Designing a minibinder against a Panagrolaimus DJ-1/PfpI domain-containing protein

The target is a DJ-1/PfpI domain-containing protein from Panagrolaimus.

Target sequence: MAPKVLVIAFKDVEDTELVVTVDVLRRAEIDVTVANLNDEEYFVCSRKTTIKAEALFKDILDKDFDAVIVPGTYKFYVKHLGIFCLLF

Starting binder sequence: ERRRLRLTPLEDFDPDLVIFRDGTRSEAYLFLVEDEEGRRFYVLIFMRNDEEVIIAARVDLPPQ

All structures and outcomes here are predictions from a structural model, and none has been measured.

Problem: Does changing binder Asp16 to Ala, Leu17 to Pro and Arg21 to Lys improve binding?

Solution: No, predicted binding is worse, so the starting design remains the reference. There, Leu17 in the binder's second strand pairs its backbone with target Val70, Asp16 hydrogen bonds to target Thr21 and Gly72, and loop residue Arg21 forms salt bridges with target Asp64 and Asp66. The mutant cannot be placed reliably. Proline, which lacks the amide hydrogen used in strand pairing, is a plausible but unproven cause.

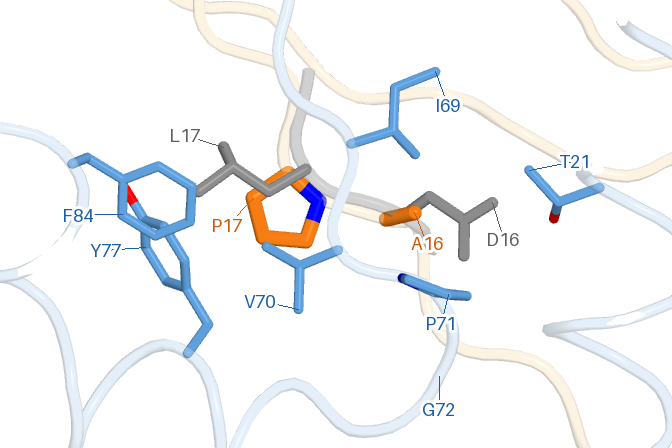
Leu17 to Pro and Asp16 to Ala, with old side chains gray, new ones orange, and target residues including Thr21 and Val70 blue. The close-ups each come from a single predicted structure, whose polar contacts are dashed; the text follows the consensus of the predictions, so the two can differ.

Problem: Are Val18 to Ile, Ile19 to Ala and Ile55 to Thr together beneficial, detrimental or neutral?

Solution: Strongly detrimental, the model predicts, with no dependable binding position. In the reference, these binder strand residues touch target Ile69, Phe84 and Phe88, and Val24, respectively. Small alanine and polar threonine may cover that greasy surface poorly, though the three effects cannot be separated.

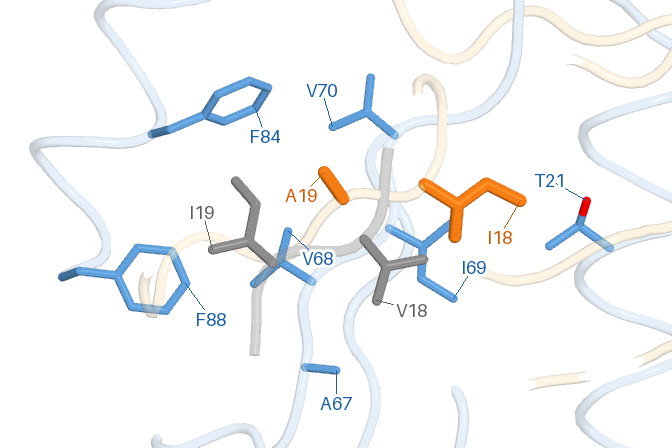
Ile19 to Ala and Val18 to Ile, overlaid on the reference pose near target Ile69, Phe84 and Phe88.

Problem: Do Phe13 to Ser and Ile19 to Phe leave binding intact?

Solution: No, they impair predicted binding and leave the docking uncertain. Serine removes a binder loop ring that rests on Thr16 and Glu17 of a target helix, while phenylalanine at binder position 19 may crowd target Phe84 and Phe88. Either could be responsible.

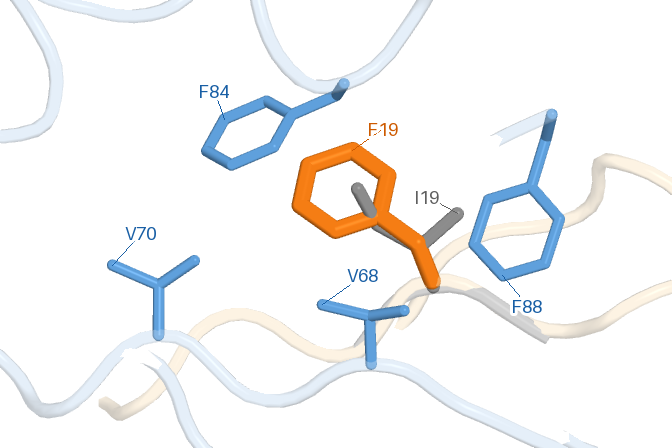
Ile19 to Phe beside target Val68, Phe84 and Phe88.

Problem: Is a mutant with Asp16 to Phe, Arg25 to Gly and Val33 to Ala worth synthesizing for tighter binding?

Solution: No, it is expected to bind worse, and no convincing complex emerges. A ring may be too large for the space binder Asp16 occupies by target Ile69 and Pro71. Binder Arg25 only grazes the target and Val33 makes no lasting contact, but glycine and alanine could destabilize the third strand, where both sit.

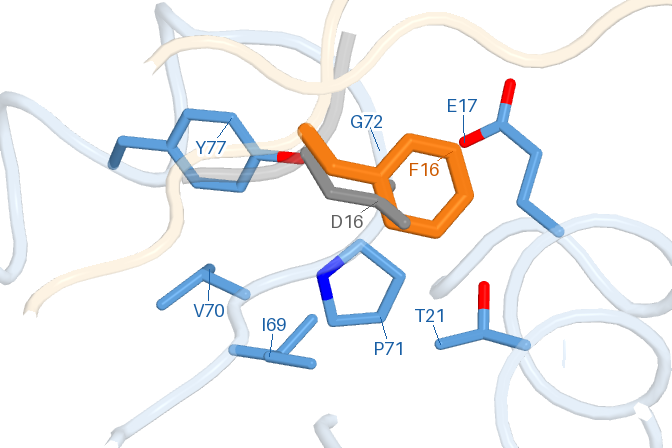
Asp16 to Phe among target Thr21, Ile69 and Pro71.

Problem: Say we engineer Arg21 to Lys and Ala57 to Pro into the binder. Gain, loss or no real change?

Solution: A large predicted gain, and this mutant becomes the reference. Lys21 keeps the backbone hydrogen bond to target Asp66 but shows neither of arginine's salt bridges here. Pro57 stays against target Arg27 and leaves Val24, while binder Leu44 settles onto target Thr21 and Val24. These contacts hardly explain so large a gain. Proline may stiffen its loop in a useful shape, but neither substitution is tested alone.

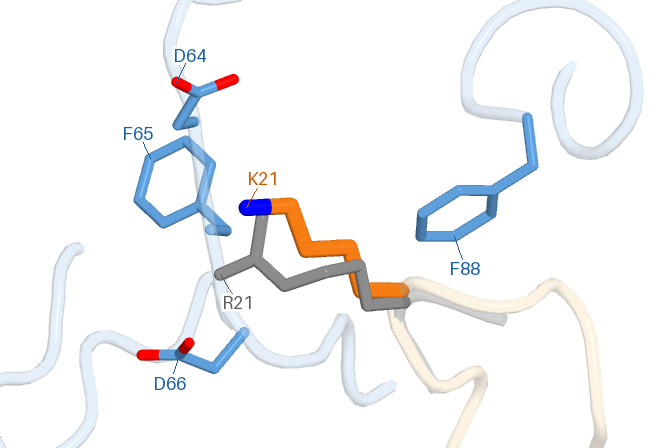
Arg21 to Lys near target Asp64, Asp66 and Phe88.

Problem: In the model, do Phe13 to Met and Ile19 to Leu tighten or loosen the complex?

Solution: They loosen the modelled complex. Binder Met13 still touches target Thr16 and Glu17, and Leu19 still pairs with target Val68 and meets Phe84 and Phe88. With the partners unchanged, the cause is unclear. A flat ring at 13 or a strand-favoring, beta-branched residue at 19 may simply fit better.

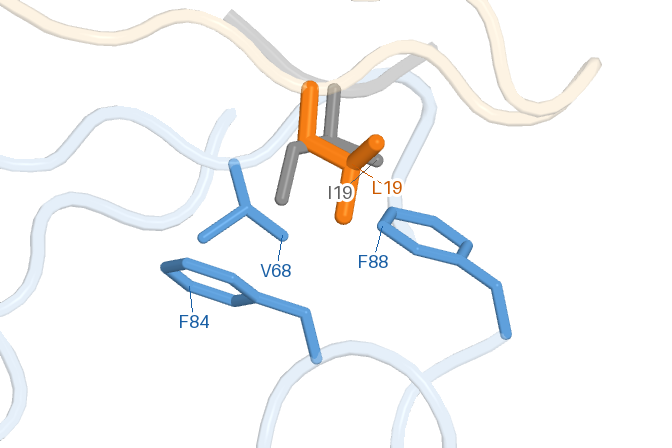
Ile19 to Leu beside target Val68, Phe84 and Phe88.

Problem: Do Val18 to Gly and Arg58 to Val make the binder bind better?

Solution: No, predicted binding is far worse, with no reliable pose. Glycine removes the side chain that meets target Ile69 and probably makes the strand floppier. Valine cannot replace the salt bridge that Arg58, in a binder loop, makes with target Glu29 in the reference.

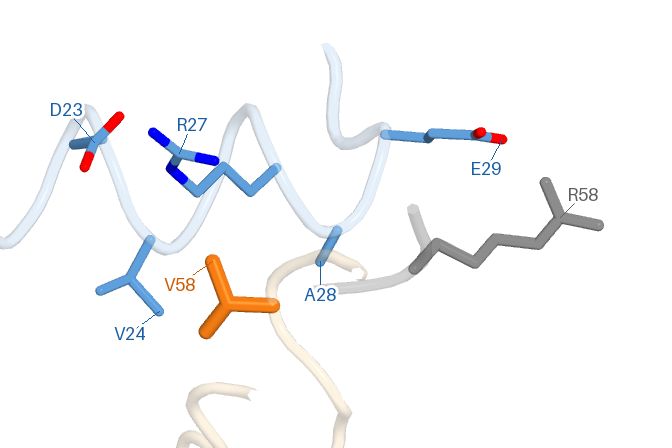
Arg58 to Val, overlaid on the reference pose near target Arg27 and Glu29.

Problem: Which label suits Asp16 to His: beneficial, detrimental or neutral?

Solution: Detrimental, by prediction. Histidine removes a negative charge beside target Glu17 and keeps the hydrogen bond to Thr21, but loses the one to the Gly72 backbone. Binder Leu17 and Leu44 also lose packing, which suggests that the ring's bulk costs more than the relieved repulsion returns.

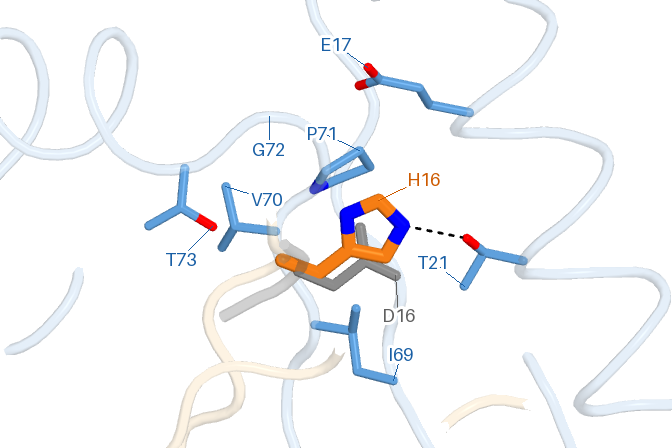
Asp16 to His among target Glu17, Thr21 and Gly72.

Problem: Does Phe20 to Gln leave binding intact?

Solution: No, it severely impairs computed binding, and the binder's placement becomes doubtful. Binder Phe20 only brushes target Asp66, Ala67 and Phe88, so direct contacts do not explain this. The ring may instead support the second strand within the binder's own fold.

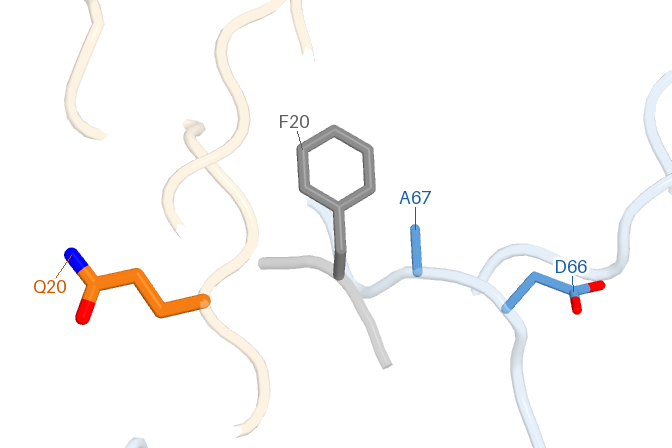
Phe20 to Gln, overlaid on the reference pose by target Asp66 and Ala67.

Problem: For tighter binding, is it worth making Arg4 to Lys, Lys21 to Arg and Pro57 to Ala?

Solution: No, this mutant is predicted to bind worse. Binder loop position 4 has no consistent target contact either way, and the other substitutions restore starting residues. Arg21 regains its salt bridges to target Asp64 and Asp66, and Ala57 touches target Val24 again, but binder Leu44 loses its hold on the helix. Extra salt bridges need not mean a better design.

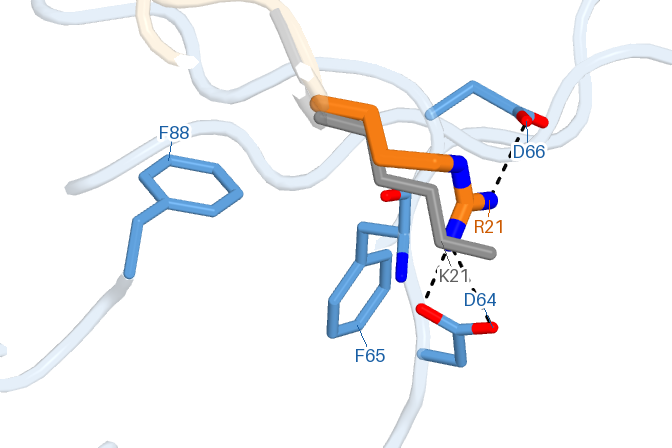
Lys21 to Arg near target Asp64, Phe65 and Asp66.

Problem: Suppose the binder carries Phe20 to Met and Lys21 to Gln. Gain, loss or no real change?

Solution: A large predicted loss, without a trustworthy pose. Glutamine could in principle keep the backbone bond that Lys21 makes to target Asp66, but it removes a positive charge near an acidic loop. Losing the binder's Phe20 ring may also matter, as its replacement by glutamine suggests.

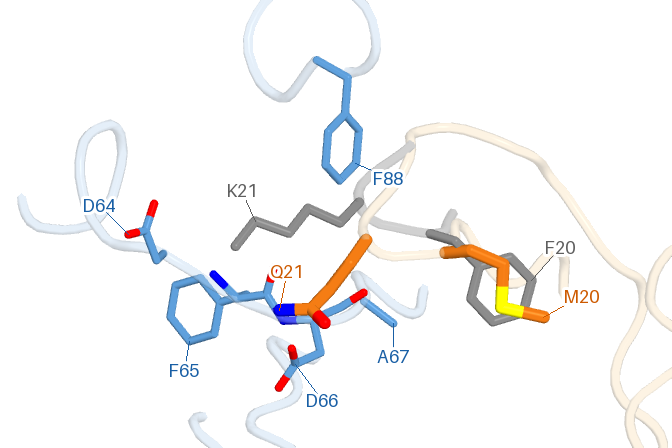
Lys21 to Gln and Phe20 to Met, overlaid on the reference pose near target Asp64, Asp66 and Ala67.

Problem: Do Asp14 to Arg, Asp16 to Val and Tyr42 to Leu tighten or loosen the modelled complex?

Solution: They tighten it greatly in the model, giving a new reference. Binder loop residue Arg14 forms a salt bridge with target Glu17. Val16 removes a like charge near that same glutamate and, despite giving up aspartate's hydrogen bonds, stays against target Ile69 and Pro71. Leu42, in the binder's fourth strand, makes only glancing contact, as tyrosine does. Better charge matching and a compact, strand-friendly valine are likely reasons, though the credit belongs to the set.

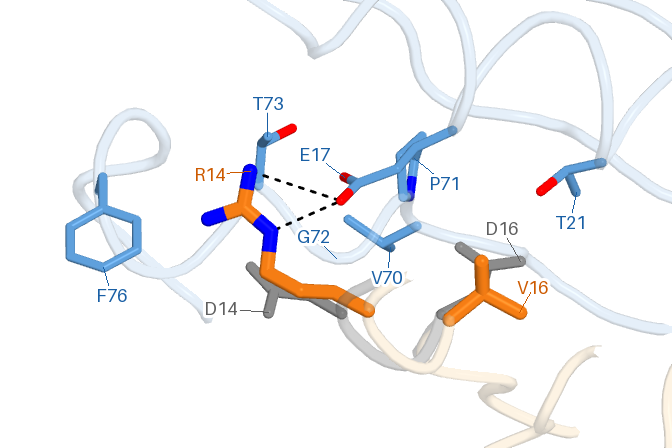
Asp16 to Val and Asp14 to Arg near target Glu17, Pro71 and Gly72.

Problem: Does Leu17 to Pro on its own improve binding?

Solution: No, predicted binding falls sharply, and no well-defined complex results. Binder Leu17 both touches target Val70 and hydrogen bonds to its backbone. Proline probably disrupts that strand pairing, which may also account for the first mutant's result.

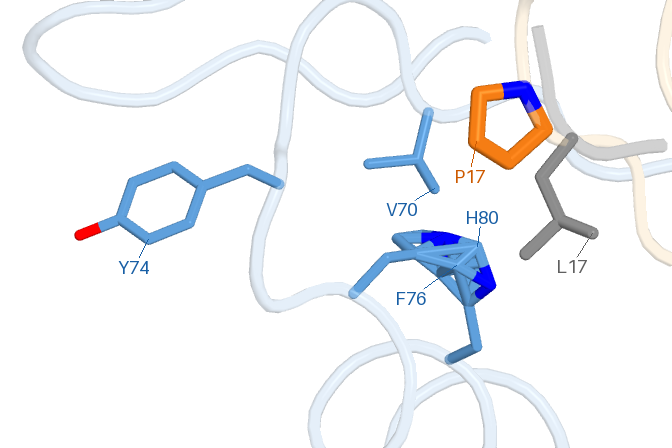
Leu17 to Pro with target Val70, Tyr74 and Phe76.

Problem: Is Pro15 to Ala with Leu42 to Phe beneficial, detrimental or neutral?

Solution: Highly detrimental in the prediction. Binder position 15 skims the target either way, and Phe42 gains contact with target Val20. However, binder Phe13 loses target Glu17 and Val20, and Arg14 loses its salt bridge. Alanine may relax the loop carrying them, or the new ring may displace Phe13.

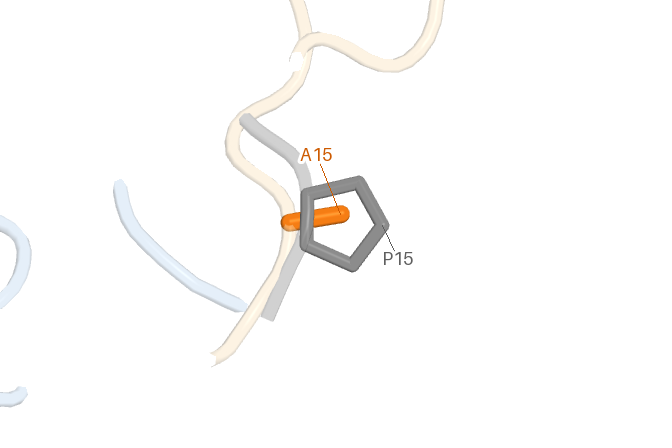
Pro15 to Ala, with no target residue close enough to be drawn.

Problem: Does binding stay intact with Phe13 to Thr, Phe20 to His and Arg25 to His?

Solution: No, it is predicted to suffer badly, and the docking is unresolved. In the reference, binder Phe13 covers target Thr16, Glu17 and Val20, and Arg25 leans on target Leu81. Trading both phenylalanines for more polar residues plausibly weakens both helix packing and strand support.

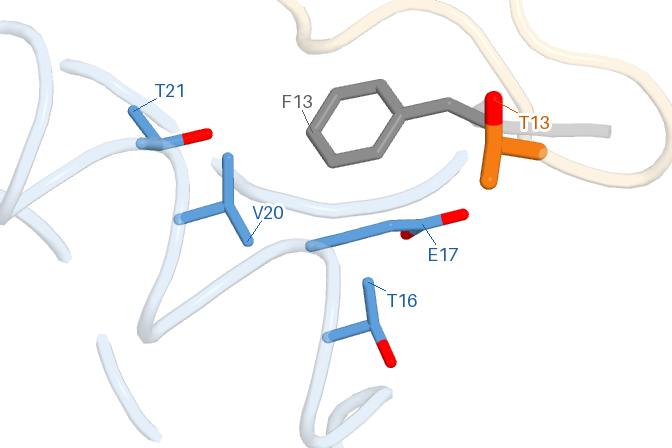
Phe13 to Thr beside target Thr16, Glu17 and Val20.

Problem: Is the Arg14 to Lys, Leu17 to Tyr mutant worth synthesizing for tighter binding?

Solution: Probably not, as predicted binding is about the same, and the reference stays. Binder Lys14 makes its salt bridge with target Glu14 instead of Glu17. Binder Tyr17 keeps the backbone bond to target Val70, while its ring meets Tyr74 and Tyr77. Both positions seem tolerant if charge and strand pairing survive, though opposing effects could be cancelling.

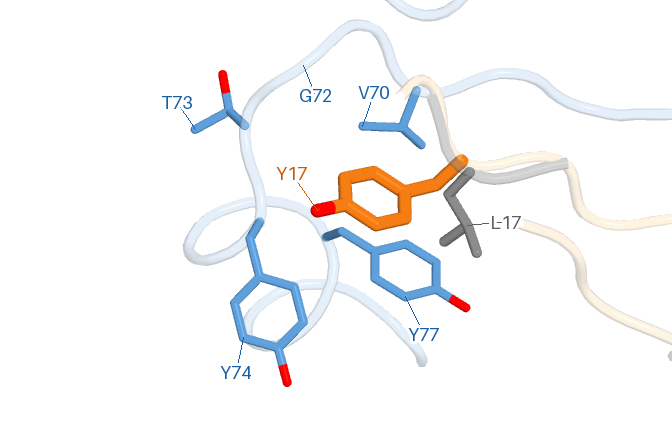
Leu17 to Tyr among target Val70, Tyr74 and Tyr77.

Problem: Say we introduce Lys21 to Arg, Arg25 to Ile and Pro57 to Ala. Gain, loss or no real change?

Solution: A large computed loss. Binder Lys21 already reaches target Asp64 in this reference, and arginine adds a bridge to Asp66. Ile25 contacts target Tyr77 instead of Leu81, and Ala57 stays on target Arg27. Elsewhere, the binder's Arg14 loses its salt bridge and its Phe13 leaves target Val20, so gains at one end of the strand may come at the other's expense.

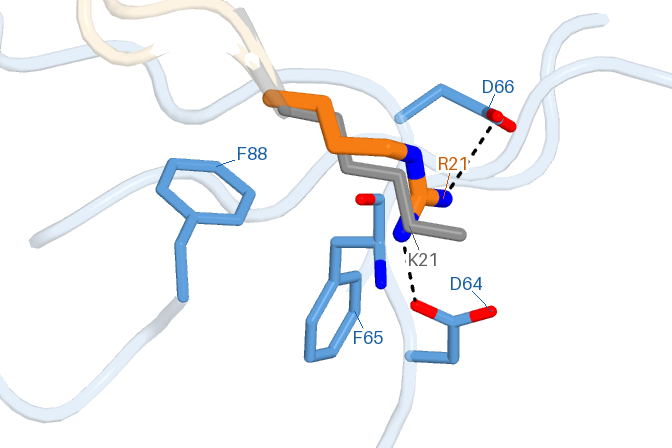
Lys21 to Arg beside target Asp64, Asp66 and Phe88.

Problem: In the model, does Val18 to Ile tighten or loosen the complex?

Solution: It tightens the modelled complex and is carried forward. Binder Ile18 rests on target Ile69 just as valine does, so no new partner explains the gain. Its extra carbon may fill the space better while preserving beta branching. This hints that the second mutant's loss comes from its other substitutions, though the background differs.

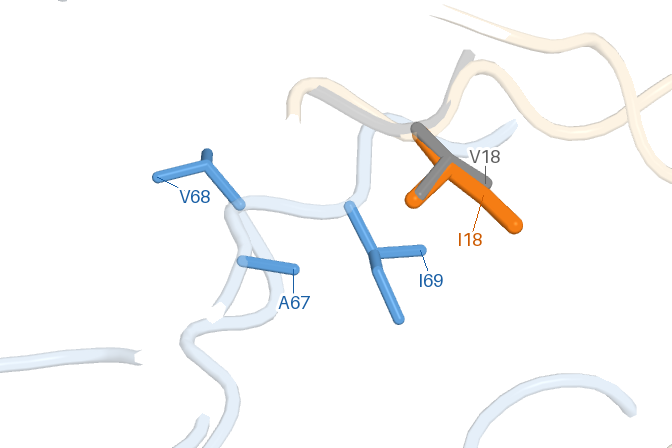
Val18 to Ile beside target Ala67, Val68 and Ile69.

That mutant is the best design overall, and is predicted to bind far better than the start. It carries Asp14 to Arg, Asp16 to Val, Val18 to Ile, Arg21 to Lys, Tyr42 to Leu and Ala57 to Pro.

Final binder sequence: ERRRLRLTPLEDFRPVLIIFKDGTRSEAYLFLVEDEEGRRFLVLIFMRNDEEVIIAPRVDLPPQ

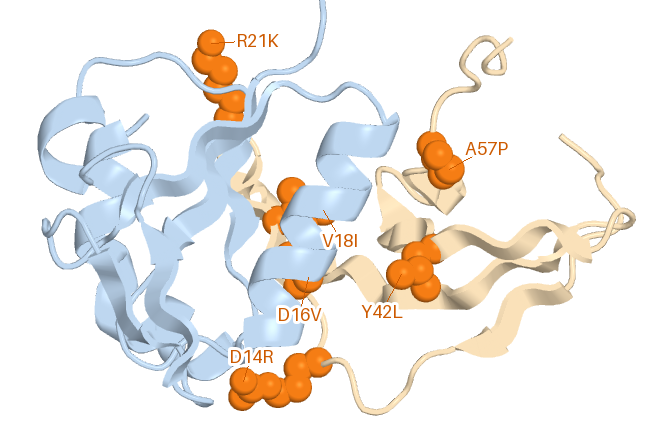
The whole final complex, with the target pale blue, the binder pale orange and side chains that differ from the start as orange spheres.

The predictions favor a binder strand whose positions 17, 19 and 21 pair with the backbone of target Val70, Val68 and Asp66. Along it they prefer hydrophobic side chains: compact valine at 16, leucine or tyrosine at 17, isoleucine at 18 and 19, and phenylalanine at 20, despite its slight contact. Binder Phe13, Leu30, Leu44 and Ile55 cover the target helix around Val20, Val24 and Leu25. Positive residues at binder positions 14, 21 and 58 meet target Glu17, Asp64 and Glu29, and Lys21 with Pro57 is consistently preferred over arginine with alanine.

The predictions argue most directly against proline at binder position 17, glutamine at 20 and histidine at 16. With less certainty, because the substitutions come in groups, they also disfavor acidic residues near target Glu17, tiny side chains at binder positions 18 and 19, losing the ring at 13, and combining alanine at 15 with phenylalanine at 42.